Designing a minibinder against a DUF4105 protein

At the very end of the target chain sat a leucine, with both helices of a 79-residue minibinder gathered around it. The target was a DUF4105 domain-containing protein from Pseudomonadota. Every structure and change in binding described here was computed, not measured.

Target sequence: MKVRATLGIATVLLFGSWLWVGFDQYVGDHEVGSAWEPFLKSRPTLVLLFKNPAQQGLDRDAFDTLDAARQQAFRDYCAVRFGIADPHRCEKAIEDRRL

Starting binder: SKEERRLLRKLIPIYEKIQRDARHEIPELKREYRRIKRKKKKSKAEKRALRFLIGAISVLYFILEVAEASETIFRAELA

Modelled complex:
Amino acid sequence: MKVRATLGIATVLLFGSWLWVGFDQYVGDHEVGSAWEPFLKSRPTLVLLFKNPAQQGLDRDAFDTLDAARQQAFRDYCAVRFGIADPHRCEKAIEDRRL
Amino acid sequence: SKEERRLLRKLIPIYEKIQRDARHEIPELKREYRRIKRKKKKSKAEKRALRFLIGAISVLYFILEVAEASETIFRAELA
């Protein structure tokens, strides 16, 4: 009885964590490499690992230079990562967190 | 319930302090990261410190996000 309740609680907590916690790739440089940053998703999703669609290697392309597919991917990323609909506000949020 | 509301009222200032502490600490860690990053020659310990600081700053941002979300929920329940 206690084991079944513990497994049930653990399953709910694990699934809830999967839905609401994500890991966003922080891209540094060749000296520090990259790291995974935990964040709270603004919408629930099964996706765990997020990469900025505007990031190409060590360079980050401006939103306005992206093709339509990458622009849409960037909007989708921003909605989950930051809860921001405006891609230019999202770019600012990303830049403000850069080390 | 009345007990739930009493608990929520106690939790809000605790979570606000967590947020204030995180907001004050993040800039300090960023400053230390940038100080070390600017050096042209770095020891192995200094390179490890850079990676540690990236991680520490990331965890503080996550703590801030969780505390802000939790406080929002607490205040909505008290409304």
């Amino acid at each position: 009885m206690k084991v079944r309740a513990t497994l049930g609680i653990a399953t709910v907590l694990l699934f809830g964590s999967w839905l609401w916690v994500g890991f966003d790739q922080y891209v540094g440089d060749h000296e520090v490499g990259s790291a995974w940053e935990p964040f709270l998703k603004s919408r629930p999703t099964l996706v765990l690992l997020f990469k900025n669609p505007a990031q190409q290697g060590l360079d980050r392309d401006a939103f306005d230079t992206l093709d339509a597919a990458r622009q849409q991917a960037f909007r989708d990323y921003c909605a989950v990562r930051f809860g921001i609909a405006d891609p230019h506000r999202c770019e600012k949020a990303i830049e403000d967190r850069r080390l | 319930s009345k007990e739930e509301r009493r608990l929520l009222r106690k939790l809000i200032p605790i979570y606000e302090k967590i947020q204030r502490d995180a907001r004050h600490e993040i800039p300090e860690l960023k400053r230390e990261y940038r100080r070390i990053k600017r050096k042209k020659k770095k020891s192995k310990a200094e390179k490890r410190a850079l990676r540690f600081l990236i991680g520490a700053i990331s965890v503080l941002y996550f703590i801030l996000e969780v505390a802000e979300a939790s406080e929002t929920i607490f205040r909505a329940e008290l409304a």

That leucine, target L99, lay against binder K30, Y33, I54 and I57. Elsewhere, binder lysines paired with target D29 and E31, binder F62 rested on the target's strands, and binder E65 reached target R81 and R97. Each round tested substitutions on the baseline, the best design up to that point.

Round 1. K30N/Y33D/R51K/Y61T was predicted to impair binding severely. Binder K30 and Y33 had lain against target L99, K30 had hydrogen-bonded to the target's D96 backbone, R51 had grazed target V32, and Y61 had leaned on target R97. The variant could not be placed reliably, so no single substitution could be blamed.

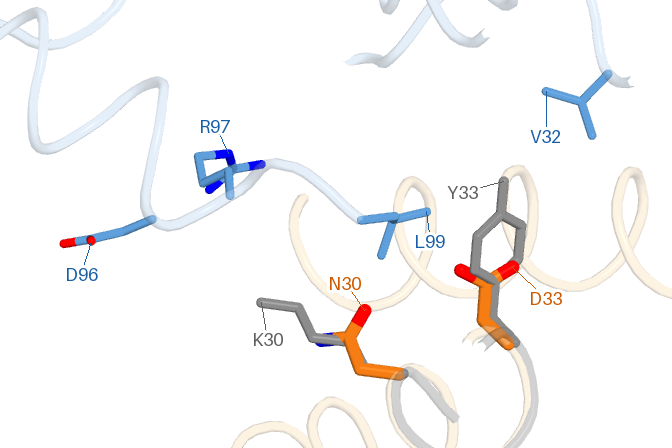
K30N/Y33D laid onto the earlier pose, with old side chains in gray, new ones in orange, and target V32, D96, R97 and L99 in blue. Each close-up shows one of several predicted models, with close polar atoms joined by dashes; the text goes by what most predictions agree on, which may be fewer bonds.

Round 2. The modelled effect of K30V/R34F/K37Y/E65K was far weaker engagement. Binder K37 had formed salt bridges with target D29 and E31, and E65 with target R81 and R97, while K30 and R34 sat by the target's tail. Removing or reversing complementary charges plausibly hurt, but no trustworthy pose emerged to confirm it.

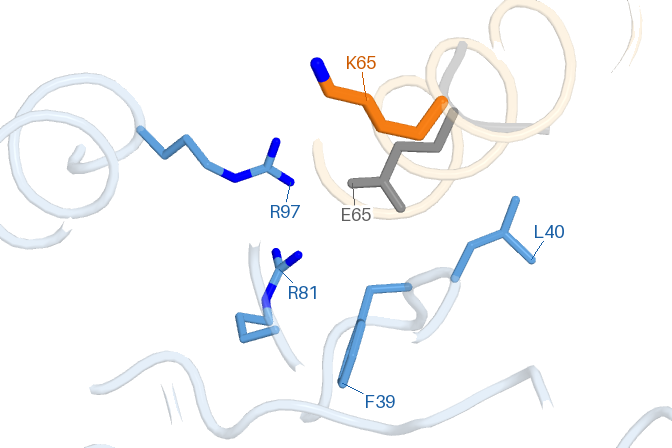
E65K laid onto the earlier pose, beside target F39, L40, R81 and R97.

Round 3. With Y33L/L50F/I54E/I57F, binding was expected to fall sharply. The original side chains had together covered target Y26, V32 and L99. Burying a glutamate in such a greasy patch is usually costly, though the variant's placement was uncertain and the other substitutions may have contributed.

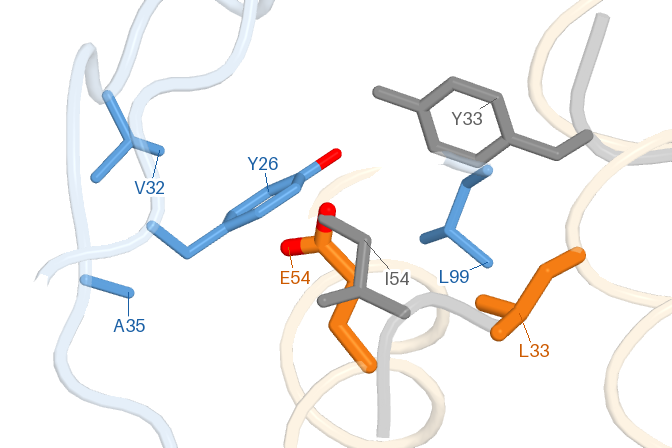
I54E and Y33L with target Y26, V32, A35 and L99.

Round 4. Y61H appeared neutral in the predictions and was not kept. Histidine still rested on target R97 and added a hydrogen bond to it. Meanwhile, binder K30 lost its bond to the target's D96 backbone and E65 its salt bridge to target R97, so gain and loss may have cancelled.

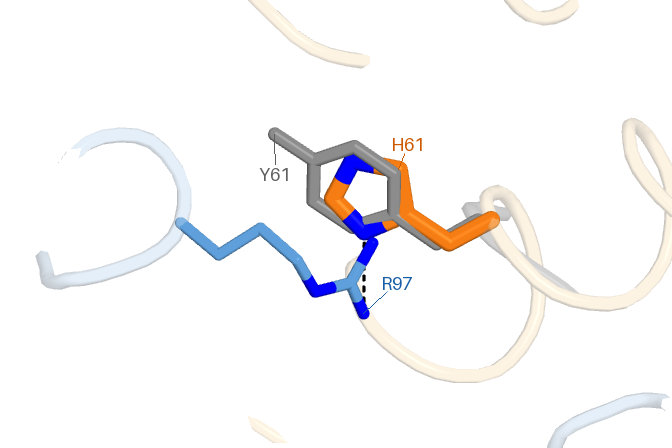
Y61H beside target R97.

Round 5. R51E left predicted affinity far below the baseline. Arginine and glutamate alike only brushed target V32, so direct contacts did not explain the drop. One possibility is that the target's acidic loop, carrying D29 and E31, disfavored a negative charge nearby.

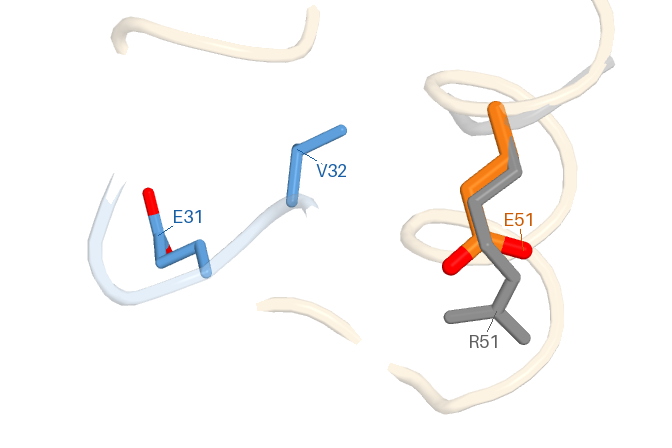
R51E with target E31 and V32.

Round 6. Y33F/I57V/S58H/Y61R was predicted to improve binding and replaced the starting design as the baseline. Binder F33 reached target V32 as well as L99, and V57 stayed on L99. Binder H58 gave up serine's hydrogen bond to target E37 but lay against both E37 and Y26. R61 hydrogen-bonded to the backbone of target R97, despite their like charges. Together, these gains seemingly outweighed losing the bond from binder K30 to target D96 and the bridge from E65 to target R81.

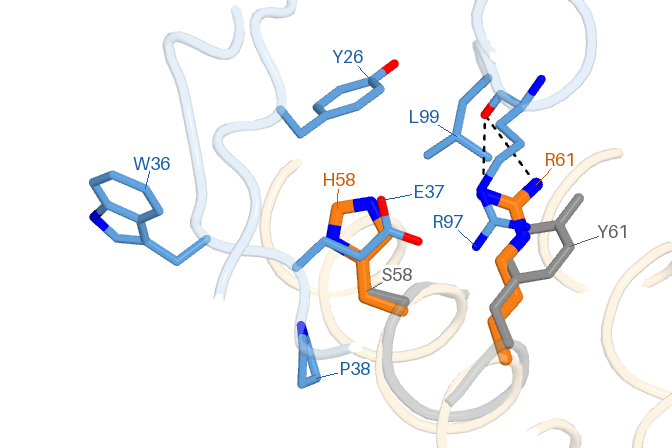
S58H and Y61R among target Y26, W36, E37, P38, R97 and L99.

Round 7. The computed effect of R6I/F33Y/H58R/R61F was reduced engagement. Binder R58 gained a salt bridge to target E37 and a bond to the target's R97 backbone, but sat near R97's positive charge. F61 lacked the backbone bond R61 had made, Y33 lost target V32, and position 6 made no lasting contact. Even with the K30 and E65 links from before round 6 restored, extra polar contacts did not make a better design.

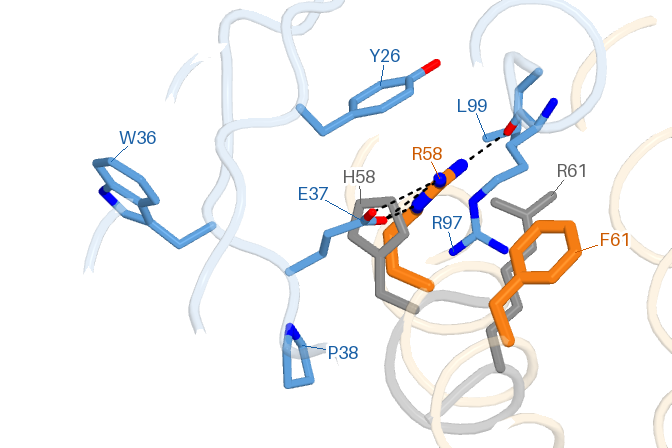
H58R and R61F among target Y26, W36, E37, P38, R97 and L99.

Round 8. With I54V/V57I/H58F/R61Y, binding was expected to decrease. The shorter V54 kept target L99 but lost Y26 and V32, and Y61 made no bond to the target's R97 backbone. Binder I57 stayed on target L99, joined by F58, while binder K37 replaced L50 against target V32. Thinner coverage of the hydrophobic patch was one plausible cause.

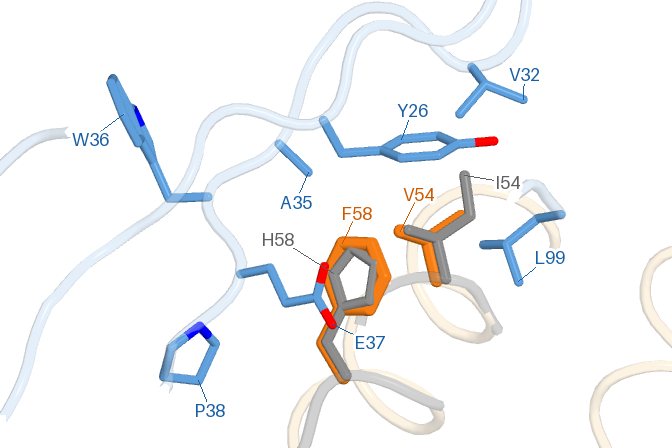
H58F and I54V with target Y26, V32, A35, W36, E37, P38 and L99.

Round 9. V59M appeared to make no difference to modelled binding, and the baseline stood. Although it neighbored binder H58, neither side chain touched the target consistently. Adjacent residues on a helix point in quite different directions.

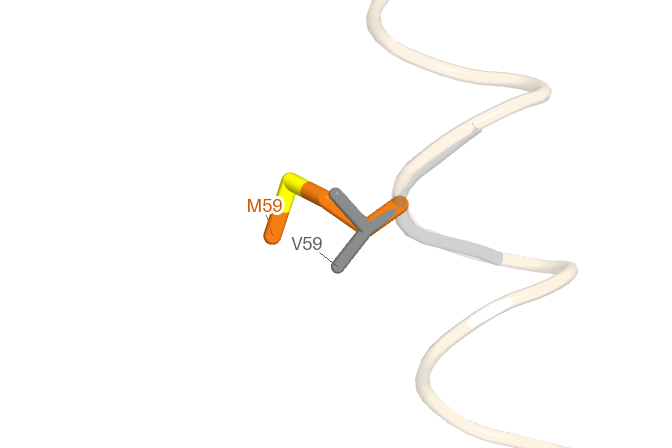
V59M, with no target residue near enough to draw.

Round 10. K42V/R61I greatly diminished predicted affinity. It removed the charge that paired binder K42 with target E31, along with the arginine that bonded to the target's R97 backbone. Nonpolar side chains can do neither job, but without a dependable pose that explanation remained an inference.

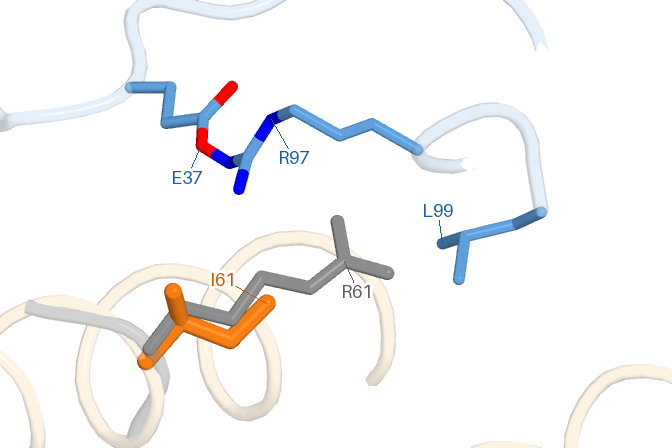
R61I with target E37, R97 and L99.

Round 11. Y15L/F33Y was predicted to strengthen binding, and both substitutions were carried forward. Binder position 15 had no stable contact before or after, and the restored Y33 kept target L99 while losing V32. The contacts did not account for the gain, and neither substitution was tested alone.

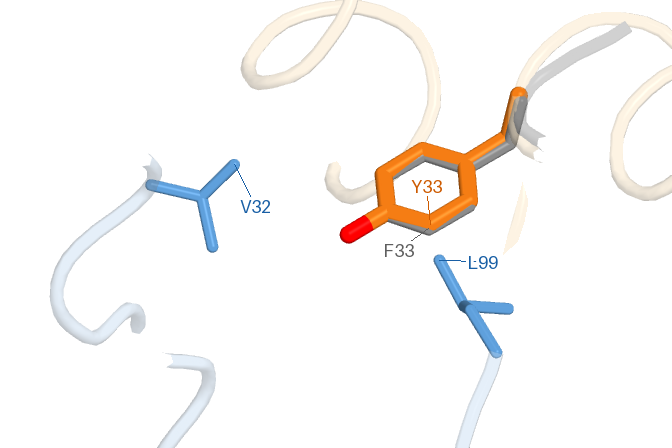
F33Y beside target V32 and L99.

Round 12. The modelled effect of K42E was weaker engagement. The lysine in the binder's loop had lain against target E31 and formed a salt bridge with it, whereas glutamate put one acid beside another. Repulsion was the likely cause, and closer contact between binder R51 and target V32 did not make up for it.

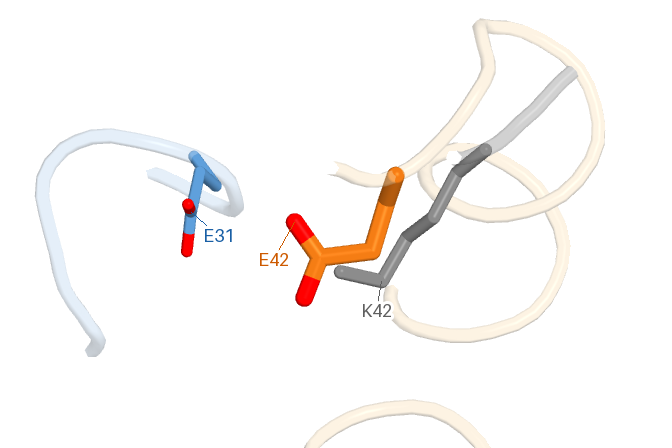
K42E beside target E31.

Round 13. With H58L/F62Q, binding was expected to drop far below the baseline. L58 kept histidine's contacts with target Y26 and E37, but Q62 held only target P38 and F39, losing V21 and L40. Binder E65 also let go of target F39 and L40, although R61 gained a bridge to target E37. This suggested, without proving, that the missing aromatic ring mattered.

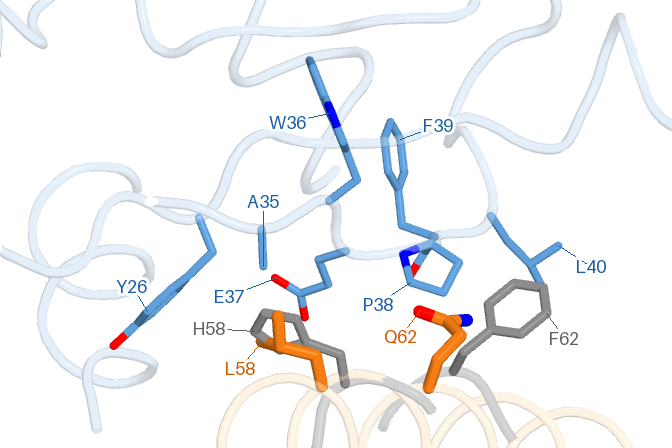
H58L/F62Q with target Y26, A35, W36, E37, P38, F39 and L40.

Round 14. E25D appeared to boost computed binding and entered the baseline. The substitution shortened an acidic side chain in the binder's first helix while keeping its charge. Neither version engaged the target steadily, so the contacts offered no explanation.

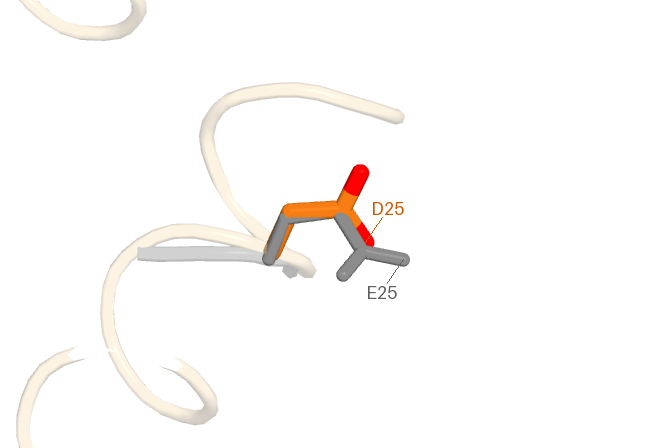
E25D, with no target residue close enough to show.

Round 15. R51P/R61K/E65R/A69L left predicted affinity much diminished. In the baseline, binder R51, R61 and E65 hydrogen-bonded to the target backbone at V32, R97 and L40, respectively. Their replacements made glancing contact at most, and L69, like the alanine before it, only skimmed target L40. Proline may also have strained the second helix.

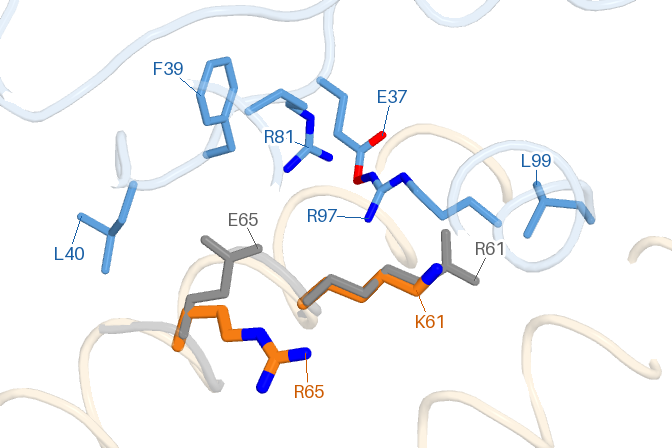
R61K and E65R with target E37, F39, L40, R81, R97 and L99.

Round 16. Y33F/F62D/E65Y/V66M was predicted to weaken binding greatly, and the pose shifted. Binder D62 left the strand surface for salt bridges with target R81 and R97, Y65 moved to target F82 and I84, and M66 scarcely reached target L40. F33 stayed on target L99. Binder K30 and H58 gained hydrogen bonds while R61 lost its own. The new polar contacts apparently could not replace hydrophobic contact with the strands.

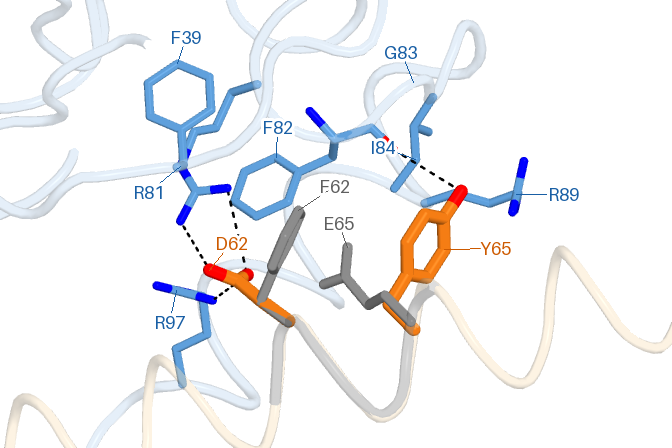
F62D and E65Y, with the old binder laid onto the new pose, near target F39, R81, F82, G83, I84, R89 and R97.

The best design was the baseline set in round 14. It carried Y15L/E25D/I57V/S58H/Y61R, with position 33 back at tyrosine, and was predicted to bind far better than the start, with a confidently modelled interface.

Final binder: SKEERRLLRKLIPILEKIQRDARHDIPELKREYRRIKRKKKKSKAEKRALRFLIGAVHVLRFILEVAEASETIFRAELA

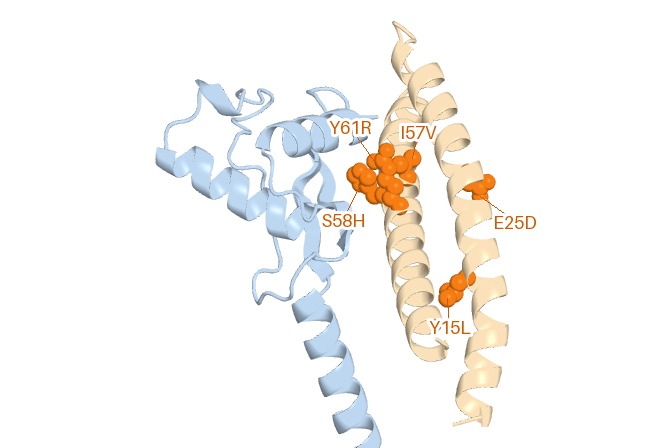
The final complex, with the target in pale blue, the binder in pale orange and side chains that differ from the start as orange spheres.

What did this target want from a binder? The predictions favored hydrophobic cover in two places. Aromatic F62 on the binder spanned target V21, P38, F39 and L40, with binder V66 also on L40. Around target Y26, V32 and L99, the binder supplied Y33, L50, I54 and V57, with K30 alongside. Every variant that made position 62 polar, or position 54 smaller or charged, fared worse, though always in company with other substitutions.

Around those patches, the predictions favored binder lysines at 37 and 42 facing the target's acidic loop, and side chains able to reach the target backbone: R51, R61 and E65. Binder H58, against target Y26 and E37, belonged to the preferred combination too. The clearest thing to avoid was an acid at binder position 42 or 51, and a positive charge at 65 appeared only in much poorer designs. Positions without steady target contact also deserved testing, as the predicted gain from E25D showed.